Biochemist: The target is uroporphyrin-III C-methyltransferase from the Terrabacteria group, possibly just one domain of it. The site is a loop and the helices near it, and the binder is a 63-residue helical minibinder.

Target sequence: MTTIKLARIYTQVGDQGGYRILVDRLWPRGISKANAHLDWWCKEVAPSPDLRKWFNHTAEKYPGFVARYQAELAANPAYQELKARVQAQLSVQDVILLFGAKDERHNQAVVLKACLVRDLGLPTSTTAG

Starting binder: SRKEKKKEYDKIVERFLEEVGVSEEKADEIFSAIMENDEEYFNYFLKNGEEALVEKMLELVRQ

Modelled complex:
């Protein structure tokens, strides 16, 4: 069974045999194209520059960030493209959403995974949460 | 070799971003633009050398 995974691009992940998508608008400093092992840099799905600046990695703002980013995604053709590509790839392999943020719990990739799981009707985490 | 030149190129870009005297936000945007066209900038370096590469990257500062 394939699944959507999240990984911070700066951690030592290695090639896990999945389809690797970077969902940051800006390329992470210190990462070469060769070392990234990306299949797709889907920068158009990232939060708008204004939303990102407002959020500025501030955990207290995360509930507001979630609501605003979900609204952006609902109107963003790039999210429809992401959804279609993820659905296709899950038929043959895991999908890895990559992000640069240090806070692995309060970032856009978490929101994206939740949206994709909902919209594609995917099973929840195997940790039986 | 091409691998050695790529390492040299990567260091030149990083040093440029550290020294160019723009905001952190602008530096990240410039780096992202370079990475969108990484092959073009690297080939330009191979053909024309470091000074020319720096001049090419300076055009991004002016945008």
């Amino acid at each position: 069974m394939t699944t959507i995974k999240l990984a911070r691009i700066y951690t030592q992940v290695g090639d896990q045999g999945g389809y690797r998508i970077l969902v940051d608008r800006l390329w992470p400093r210190g990462i070469s194209k060769a070392n990234a092992h990306l299949d797709w840099w889907c920068k158009e799905v990232a939060p708008s520059p204004d939303l990102r600046k407002w959020f500025n990695h501030t955990a207290e703002k995360y509930p507001g960030f979630v609501a605003r980013y979900q609204a952006e995604l609902a109107a963003n053709p790039a999210y429809q493209e992401l959804k279609a590509r993820v659905q296709a790839q899950l038929s043959v392999q895991d999908v890895i959403l990559l992000f640069g943020a240090k806070d692995e719990r309060h970032n856009q990739a978490v929101v994206l995974k939740a949206c994709l799981v909902r919209d594609l009707g995917l099973p929840t985490s195997t940790t039986a949460g | 070799s091409r691998k050695e030149k790529k390492k040299e190129y990567d260091k030149i870009v990083e040093r440029f971003l550290e020294e160019v005297g723009v905001s952190e936000e602008k530096a990240d945007e410039i780096f992202s633009a370079i990475m969108e066209n990484d092959e073009e900038y690297f080939n330009y370096f191979l053909k024309n050398g470091e000074e020319a590469l720096v001049e090419k990257m300076l055009e991004l500062v002016r945008q």

How do they meet?

Structural biologist: Every structure and binding outcome here is computed, not measured. The binder's second helix lies along target residues R25, L26, W27 and R29, and also reaches K33, W41, K43 and K53. Each trial is compared with the best design so far, the working design.

Biochemist: The first trial is D28→Y/M35→F, in binder helix 2. D28 forms a salt bridge with target R29, while M35 rests against target W27 and K33, its backbone hydrogen-bonding to K33. What is the predicted effect on binding?

Structural biologist: Decline, and a large one. No reliable bound arrangement emerges. Losing the charge pair or forcing in a rigid ring could each be responsible.

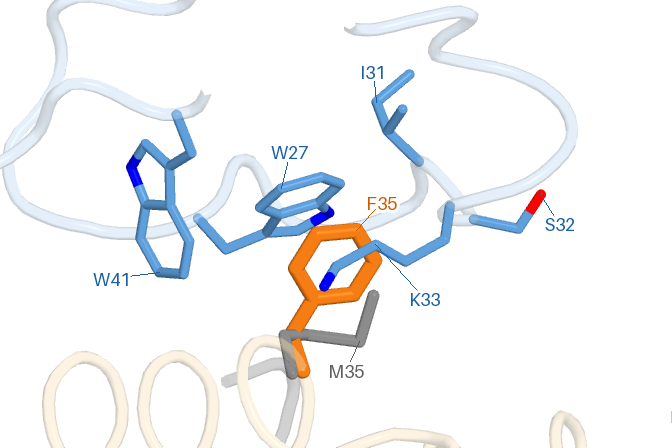
M35→F overlaid on the earlier pose, with the old side chain gray, the new one orange, and target W27, I31, S32, K33 and W41 blue. The close-ups each come from a single predicted structure, whose polar contacts are dashed; the text goes by what most predictions agree on, which may be fewer bonds.

Biochemist: Next is K6→Y/S32→T. K6, in binder helix 1, has no steady partner; the binder's S32 touches target L26 and hydrogen-bonds to the backbone of target W27. Does this cost us any predicted binding?

Structural biologist: No, it gains a great deal and becomes the working design. Y6 lies against the target's S32 and A34 and hydrogen-bonds to its K33 backbone. T32 keeps the serine's contacts and adds target W41, while binder F31 picks up target P28. The ring probably extends the interface and the extra methyl fills a gap, though their shares can't be separated.

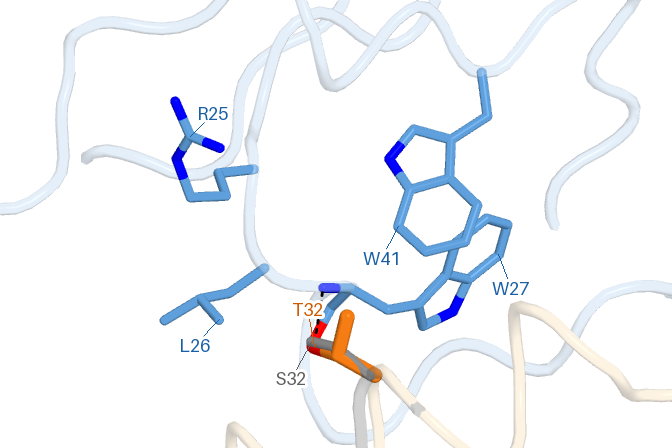
Binder S32→T beside target R25, L26, W27 and W41.

Biochemist: In helix 1, E8→R/D10→F replaces E8, which has no steady contact, and D10, which grazes target S32. Is binding predicted to suffer?

Structural biologist: No, it improves, and both swaps carry forward. R8 still has no partner, but F10 covers target G30, I31 and S32, while binder L17 eases away from target R29. Burying a ring against the loop is the likelier source of the gain.

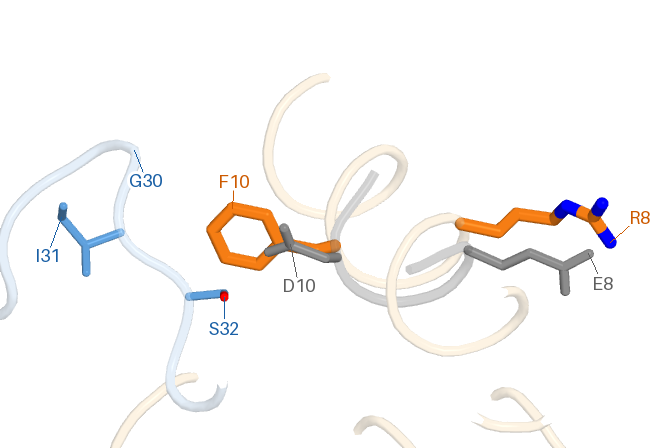
D10→F and E8→R with target G30, I31 and S32.

Biochemist: Now E24→A/M35→F, in helix 2. E24 pairs with target R29, and M35 still sits on target W27 and K33. Is modelled binding tighter or looser?

Structural biologist: Much looser, with no dependable placement of the binder. Phenylalanine at 35 has now featured in two declines, which suggests a poor fit, but each also removes an acid facing target R29.

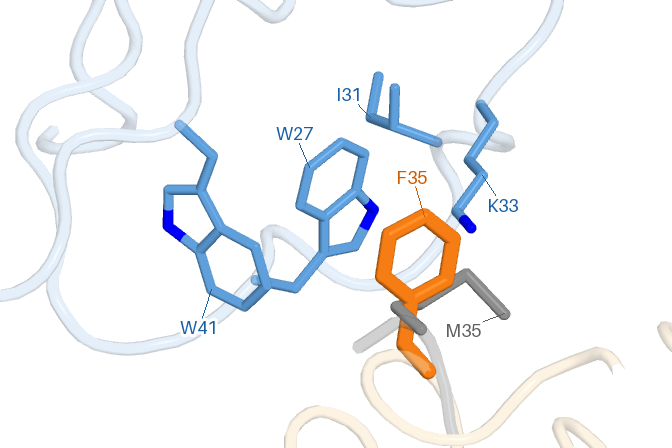
M35→F among target W27, I31, K33 and W41.

Biochemist: Y6→M/M35→A changes the tyrosine lying along target S32, K33 and A34, and the methionine on target W27 and K33. Is the binder expected to be less effective?

Structural biologist: Yes, far less. M6 only brushes target A34. A35 keeps the backbone hydrogen bond to target K33 and touches target W27 and W41. The tyrosine's hydrogen bond is gone, and both replacements probably bury less surface.

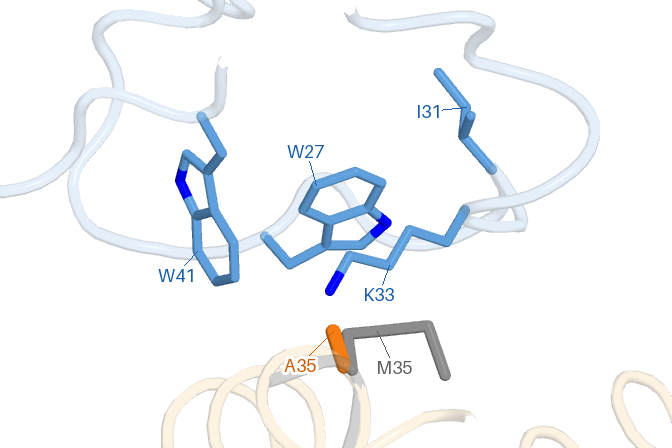
M35→A with target W27, I31, K33 and W41.

Biochemist: Take E14→M/A27→L. E14 in helix 1 just reaches target G30, and A27 in helix 2 just reaches target R29. A verdict on the predicted consequence?

Structural biologist: Decline, a steep one. M14 has no steady contact, and L27 leans on target R29. Binder D28 gains target L26 and binder D38 pairs with target K33, but Y6 loses its contacts and binder E36 nears the like-charged target E44. The binder may shift at the expense of its tyrosine anchor.

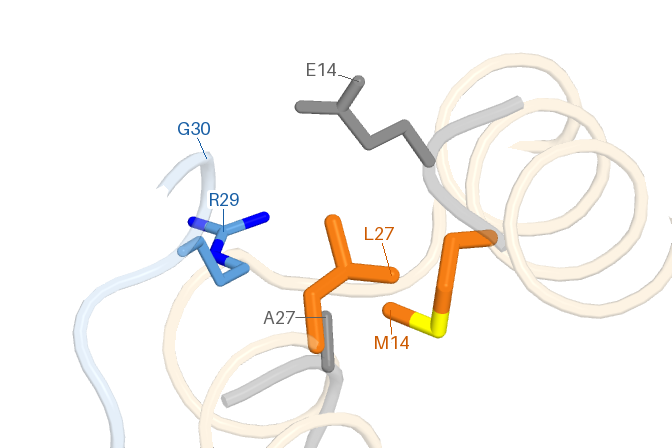
A27→L and E14→M near target R29 and G30.

Biochemist: With L17→T/E36→R, we replace a helix 1 leucine that skims target R29, and a helix 2 glutamate that touches target W41 and pairs with target K43. Is there a cost in predicted binding?

Structural biologist: Yes, much is lost. T17 makes no steady contact. R36 lies against target W41 and K43, putting two positive charges together. Turning attraction into repulsion is the likely problem.

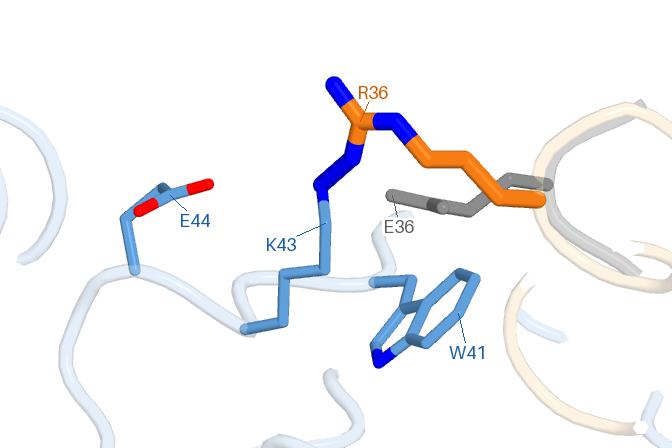
E36→R beside target W41, K43 and E44.

Biochemist: F10→L/M35→Y alters the ring covering target G30, I31 and S32, and the methionine against target W27 and K33. Does it impair modelled binding?

Structural biologist: Yes, severely, and the complex is too uncertain to read contacts from. Leucine may cover the loop less well, and tyrosine may fit poorly where a flexible chain sat.

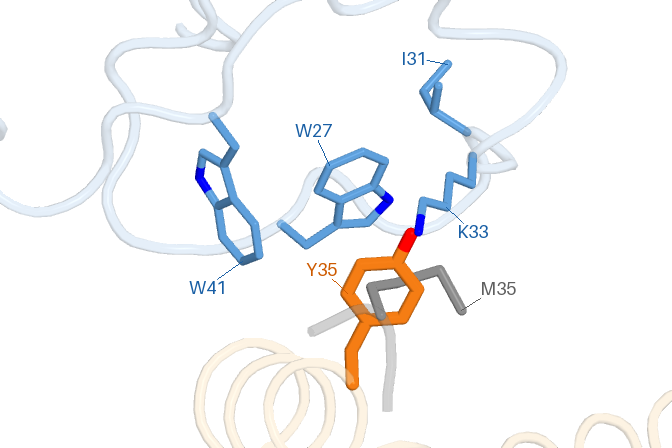
M35→Y among target W27, I31, K33 and W41.

Biochemist: Then A27→K/F31→N, in helix 2. A27 hardly meets target R29, whereas F31 rests on target W27, P28 and R29. Tighter or looser in the prediction?

Structural biologist: Tighter, so this becomes the working design. N31 hydrogen-bonds to the backbone of target W27 and still touches R29, and binder D28 gains target L26. K27 lies against target R29 despite their like charges. Satisfying an exposed backbone group plausibly outweighs that repulsion and the lost ring, although neither swap is tested alone.

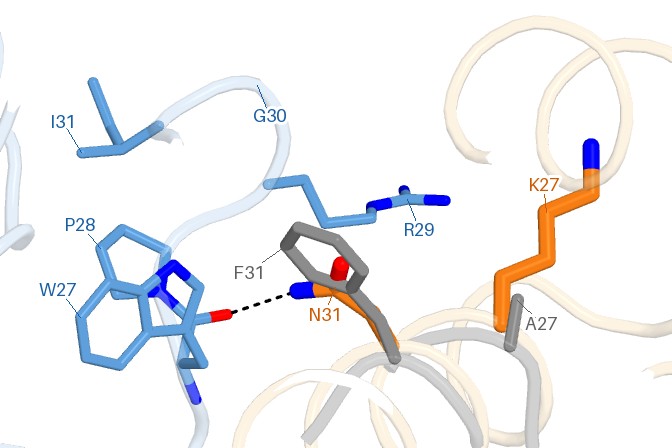
F31→N and A27→K with target W27, P28, R29, G30 and I31.

Biochemist: In T32→V/M35→L, the threonine touches target L26 and W41 and hydrogen-bonds to the target W27 backbone, while the methionine meets target W27 and K33. Is the binder expected to be less effective?

Structural biologist: Yes, much less, with no trustworthy bound position. Valine has threonine's shape but lacks the hydroxyl for that hydrogen bond, and branched leucine may fit worse than methionine. Either could explain it.

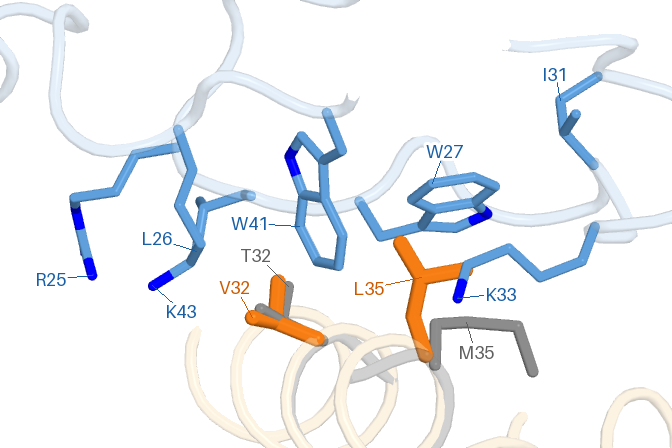
M35→L and T32→V overlaid on the earlier pose, with target R25, L26, W27, I31, K33, W41 and K43.

Biochemist: E14→K/E24→M replaces two acids, the first grazing target G30 and the second salt-bridged to target R29. The predicted consequence?

Structural biologist: Decline, by a wide margin. K14 still grazes target G30. M24 touches target R29 without offering a countercharge, and binder K27 loses contact with that arginine. This suggests that nonpolar contact cannot replace the salt bridge.

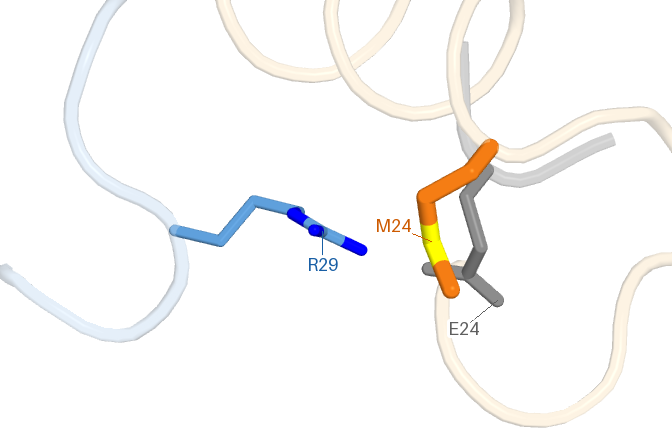
E24→M beside target R29.

Biochemist: Consider M35→Y/E36→I. M35 lies on target W27 and K33; its neighbour E36 touches target W41 and pairs with K43. Does this cost any modelled binding?

Structural biologist: Yes, a great deal. Y35 keeps target W27 and the backbone hydrogen bond to K33, but no longer rests against that lysine. I36 touches target W41 and K43 without a salt bridge. Poorer fit and the missing charge may both contribute.

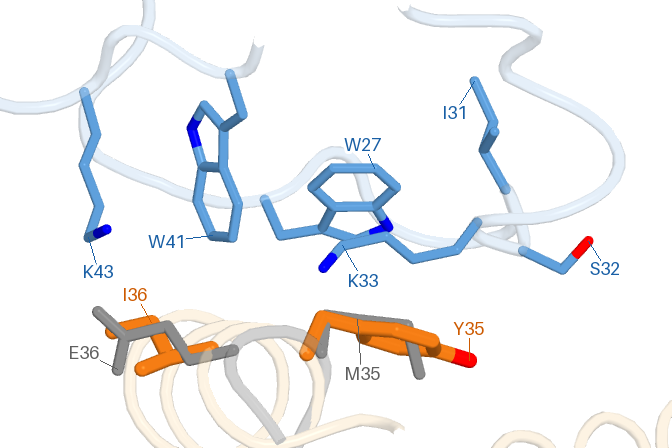
M35→Y and E36→I with target W27, I31, S32, K33, W41 and K43.

Biochemist: F10→L/E24→Q changes the ring over target G30, I31 and S32, and an acid paired with target R29. Is binding predicted to be impaired?

Structural biologist: Yes, badly. L10 retains only target S32, and Q24 merely skims target R29. Binder L17 now meets that arginine, but Y6 loses target A34 and its hydrogen bond to K33. Reduced loop coverage and a neutralized charge pair are both plausible causes.

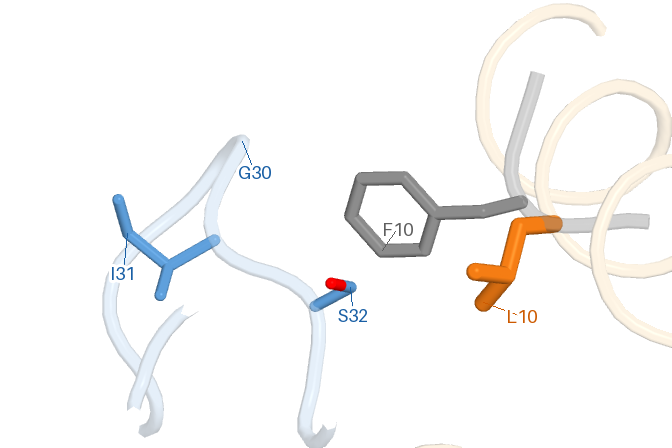
F10→L against target G30, I31 and S32.

Biochemist: In helix 2, D28→Q/D38→T replaces D28, which touches target L26 and pairs with R29, and D38, which leans on target K33. Is expected binding tighter or looser?

Structural biologist: Far looser, and the binder's position becomes uncertain. Glutamine cannot supply the countercharge for target R29, which may be the reason, though the swap at 38 could share the blame.

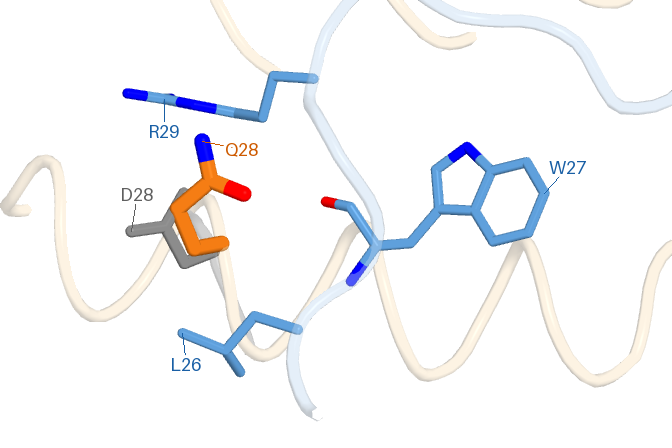
D28→Q overlaid on the earlier pose, near target L26, W27 and R29.

Biochemist: Now Y6→H/T32→E. Y6 lies on target S32 and A34 and bonds to the K33 backbone; T32 lies on target L26 and W41 and bonds to the W27 backbone. Is the modelled binder less effective?

Structural biologist: Yes, markedly. H6 keeps only target A34. E32 touches target W41 and pairs with K43, but binder E25 loses its salt bridge with target K53, and binder N31 slips off target R29. The new charge pair apparently cannot make up for the lost hydrogen bonds to the target backbone.

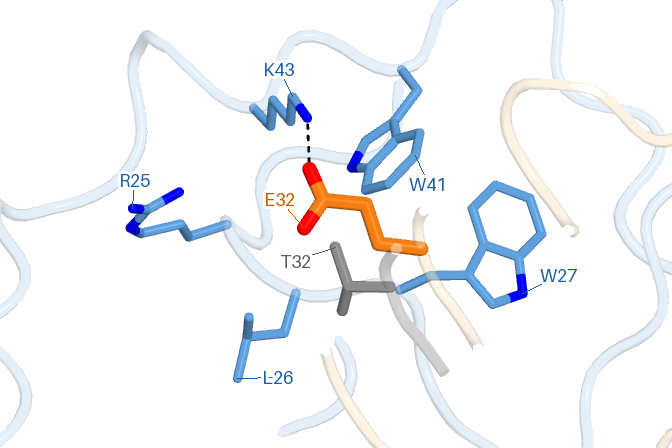
T32→E with target R25, L26, W27, W41 and K43.

Biochemist: D28→E/E36→Q involves the acid at target L26 and R29, and the acid at target W41 and K43. A verdict on the computed effect?

Structural biologist: Decline, a sharp one. E28 touches target L26 and Q36 touches target W27 and W41, but both salt bridges vanish. Binder T32 and M35 gain some loop contacts while Y6 loses its own. Since glutamate keeps the charge, length seems to matter at 28, though this swap isn't isolated.

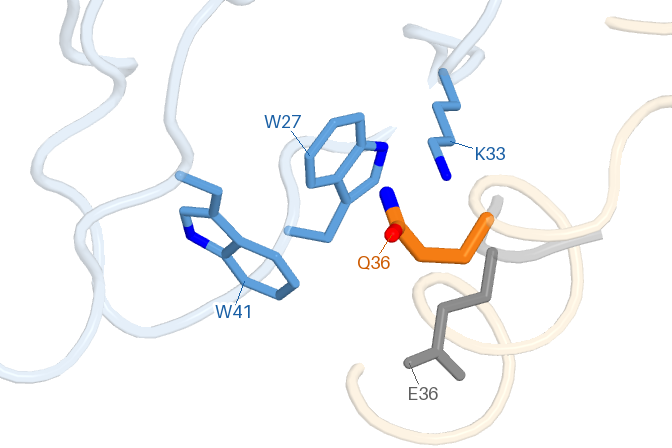
E36→Q with the earlier binder overlaid on the new pose, beside target W27, K33 and W41.

Biochemist: For E25→D/L58→M, E25 in helix 2 pairs with target K53, and L58 in helix 3 has no steady partner on the target. Any cost in predicted binding?

Structural biologist: No cost; binding holds about level, and the working design stays as it is. Neither D25 nor M58 makes steady target contact, so the salt bridge to target K53 probably contributes little.

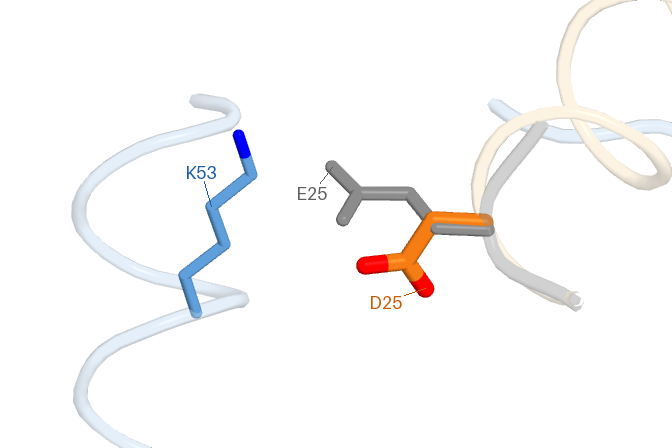
E25→D near target K53.

Biochemist: Y6→K/D38→W changes the tyrosine along target S32, K33 and A34, and the aspartate against target K33. Does it impair predicted binding?

Structural biologist: Yes, heavily. K6 has no steady partner. W38 rests on target K33, but binder M35 loses its backbone hydrogen bond to that lysine. Removing the tyrosine anchor is a likely cause, and the bulky tryptophan may add to it.

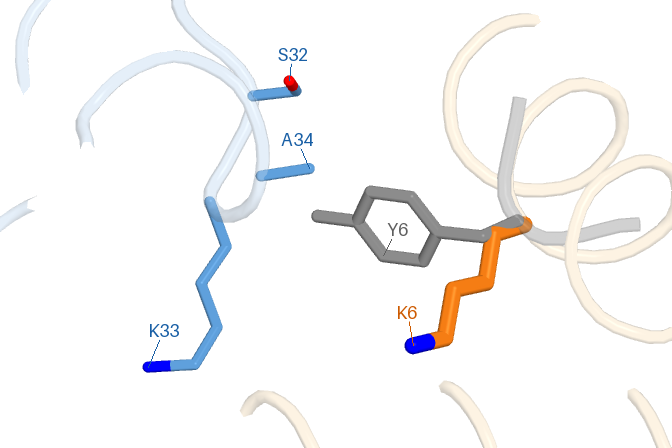
Y6→K beside target S32, K33 and A34.

Biochemist: Which design comes out best overall?

Structural biologist: The one carrying K6→Y/E8→R/D10→F/A27→K/F31→N/S32→T. It is predicted to bind far better than the start, with a confidently modelled interface.

Final binder: SRKEKYKRYFKIVERFLEEVGVSEEKKDEINTAIMENDEEYFNYFLKNGEEALVEKMLELVRQ

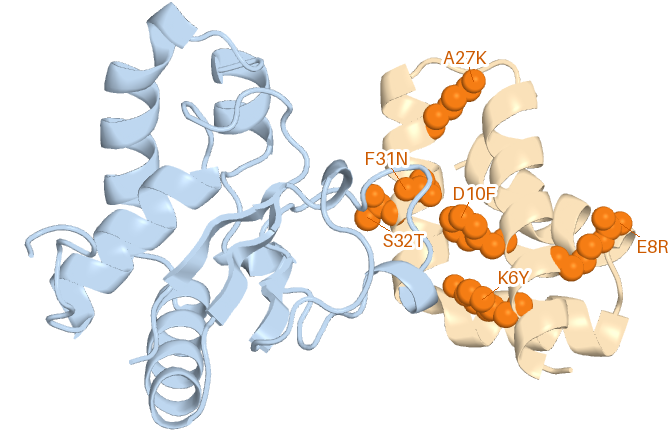
The whole final complex, with the target pale blue, the binder pale orange, and side chains that differ from the start as orange spheres.

Biochemist: So what does this target want from a binder?

Structural biologist: The predictions favor a binder that covers the target loop and hydrogen-bonds to its backbone, though with paired swaps each position's role is an inference. Helix 1 does best with aromatic rings: tyrosine at 6 along target S32 to A34, and phenylalanine at 10 over target G30 to S32. Helix 2 does best with small polar groups, asparagine at 31 and threonine at 32, bonding to the target W27 backbone, and a flexible methionine at 35 against target W27 and K33. Acids meet the target's positive charges, with binder E24 and D28 at target R29 and binder E36 at target K43.

The predictions disfavor neutralizing or reversing those acids, lengthening D28, replacing either helix 1 ring, or removing the hydroxyl at 32. Every variant with a ring, leucine or alanine at 35 also fares much worse. Binder positions 25 and 58 appear to tolerate conservative swaps.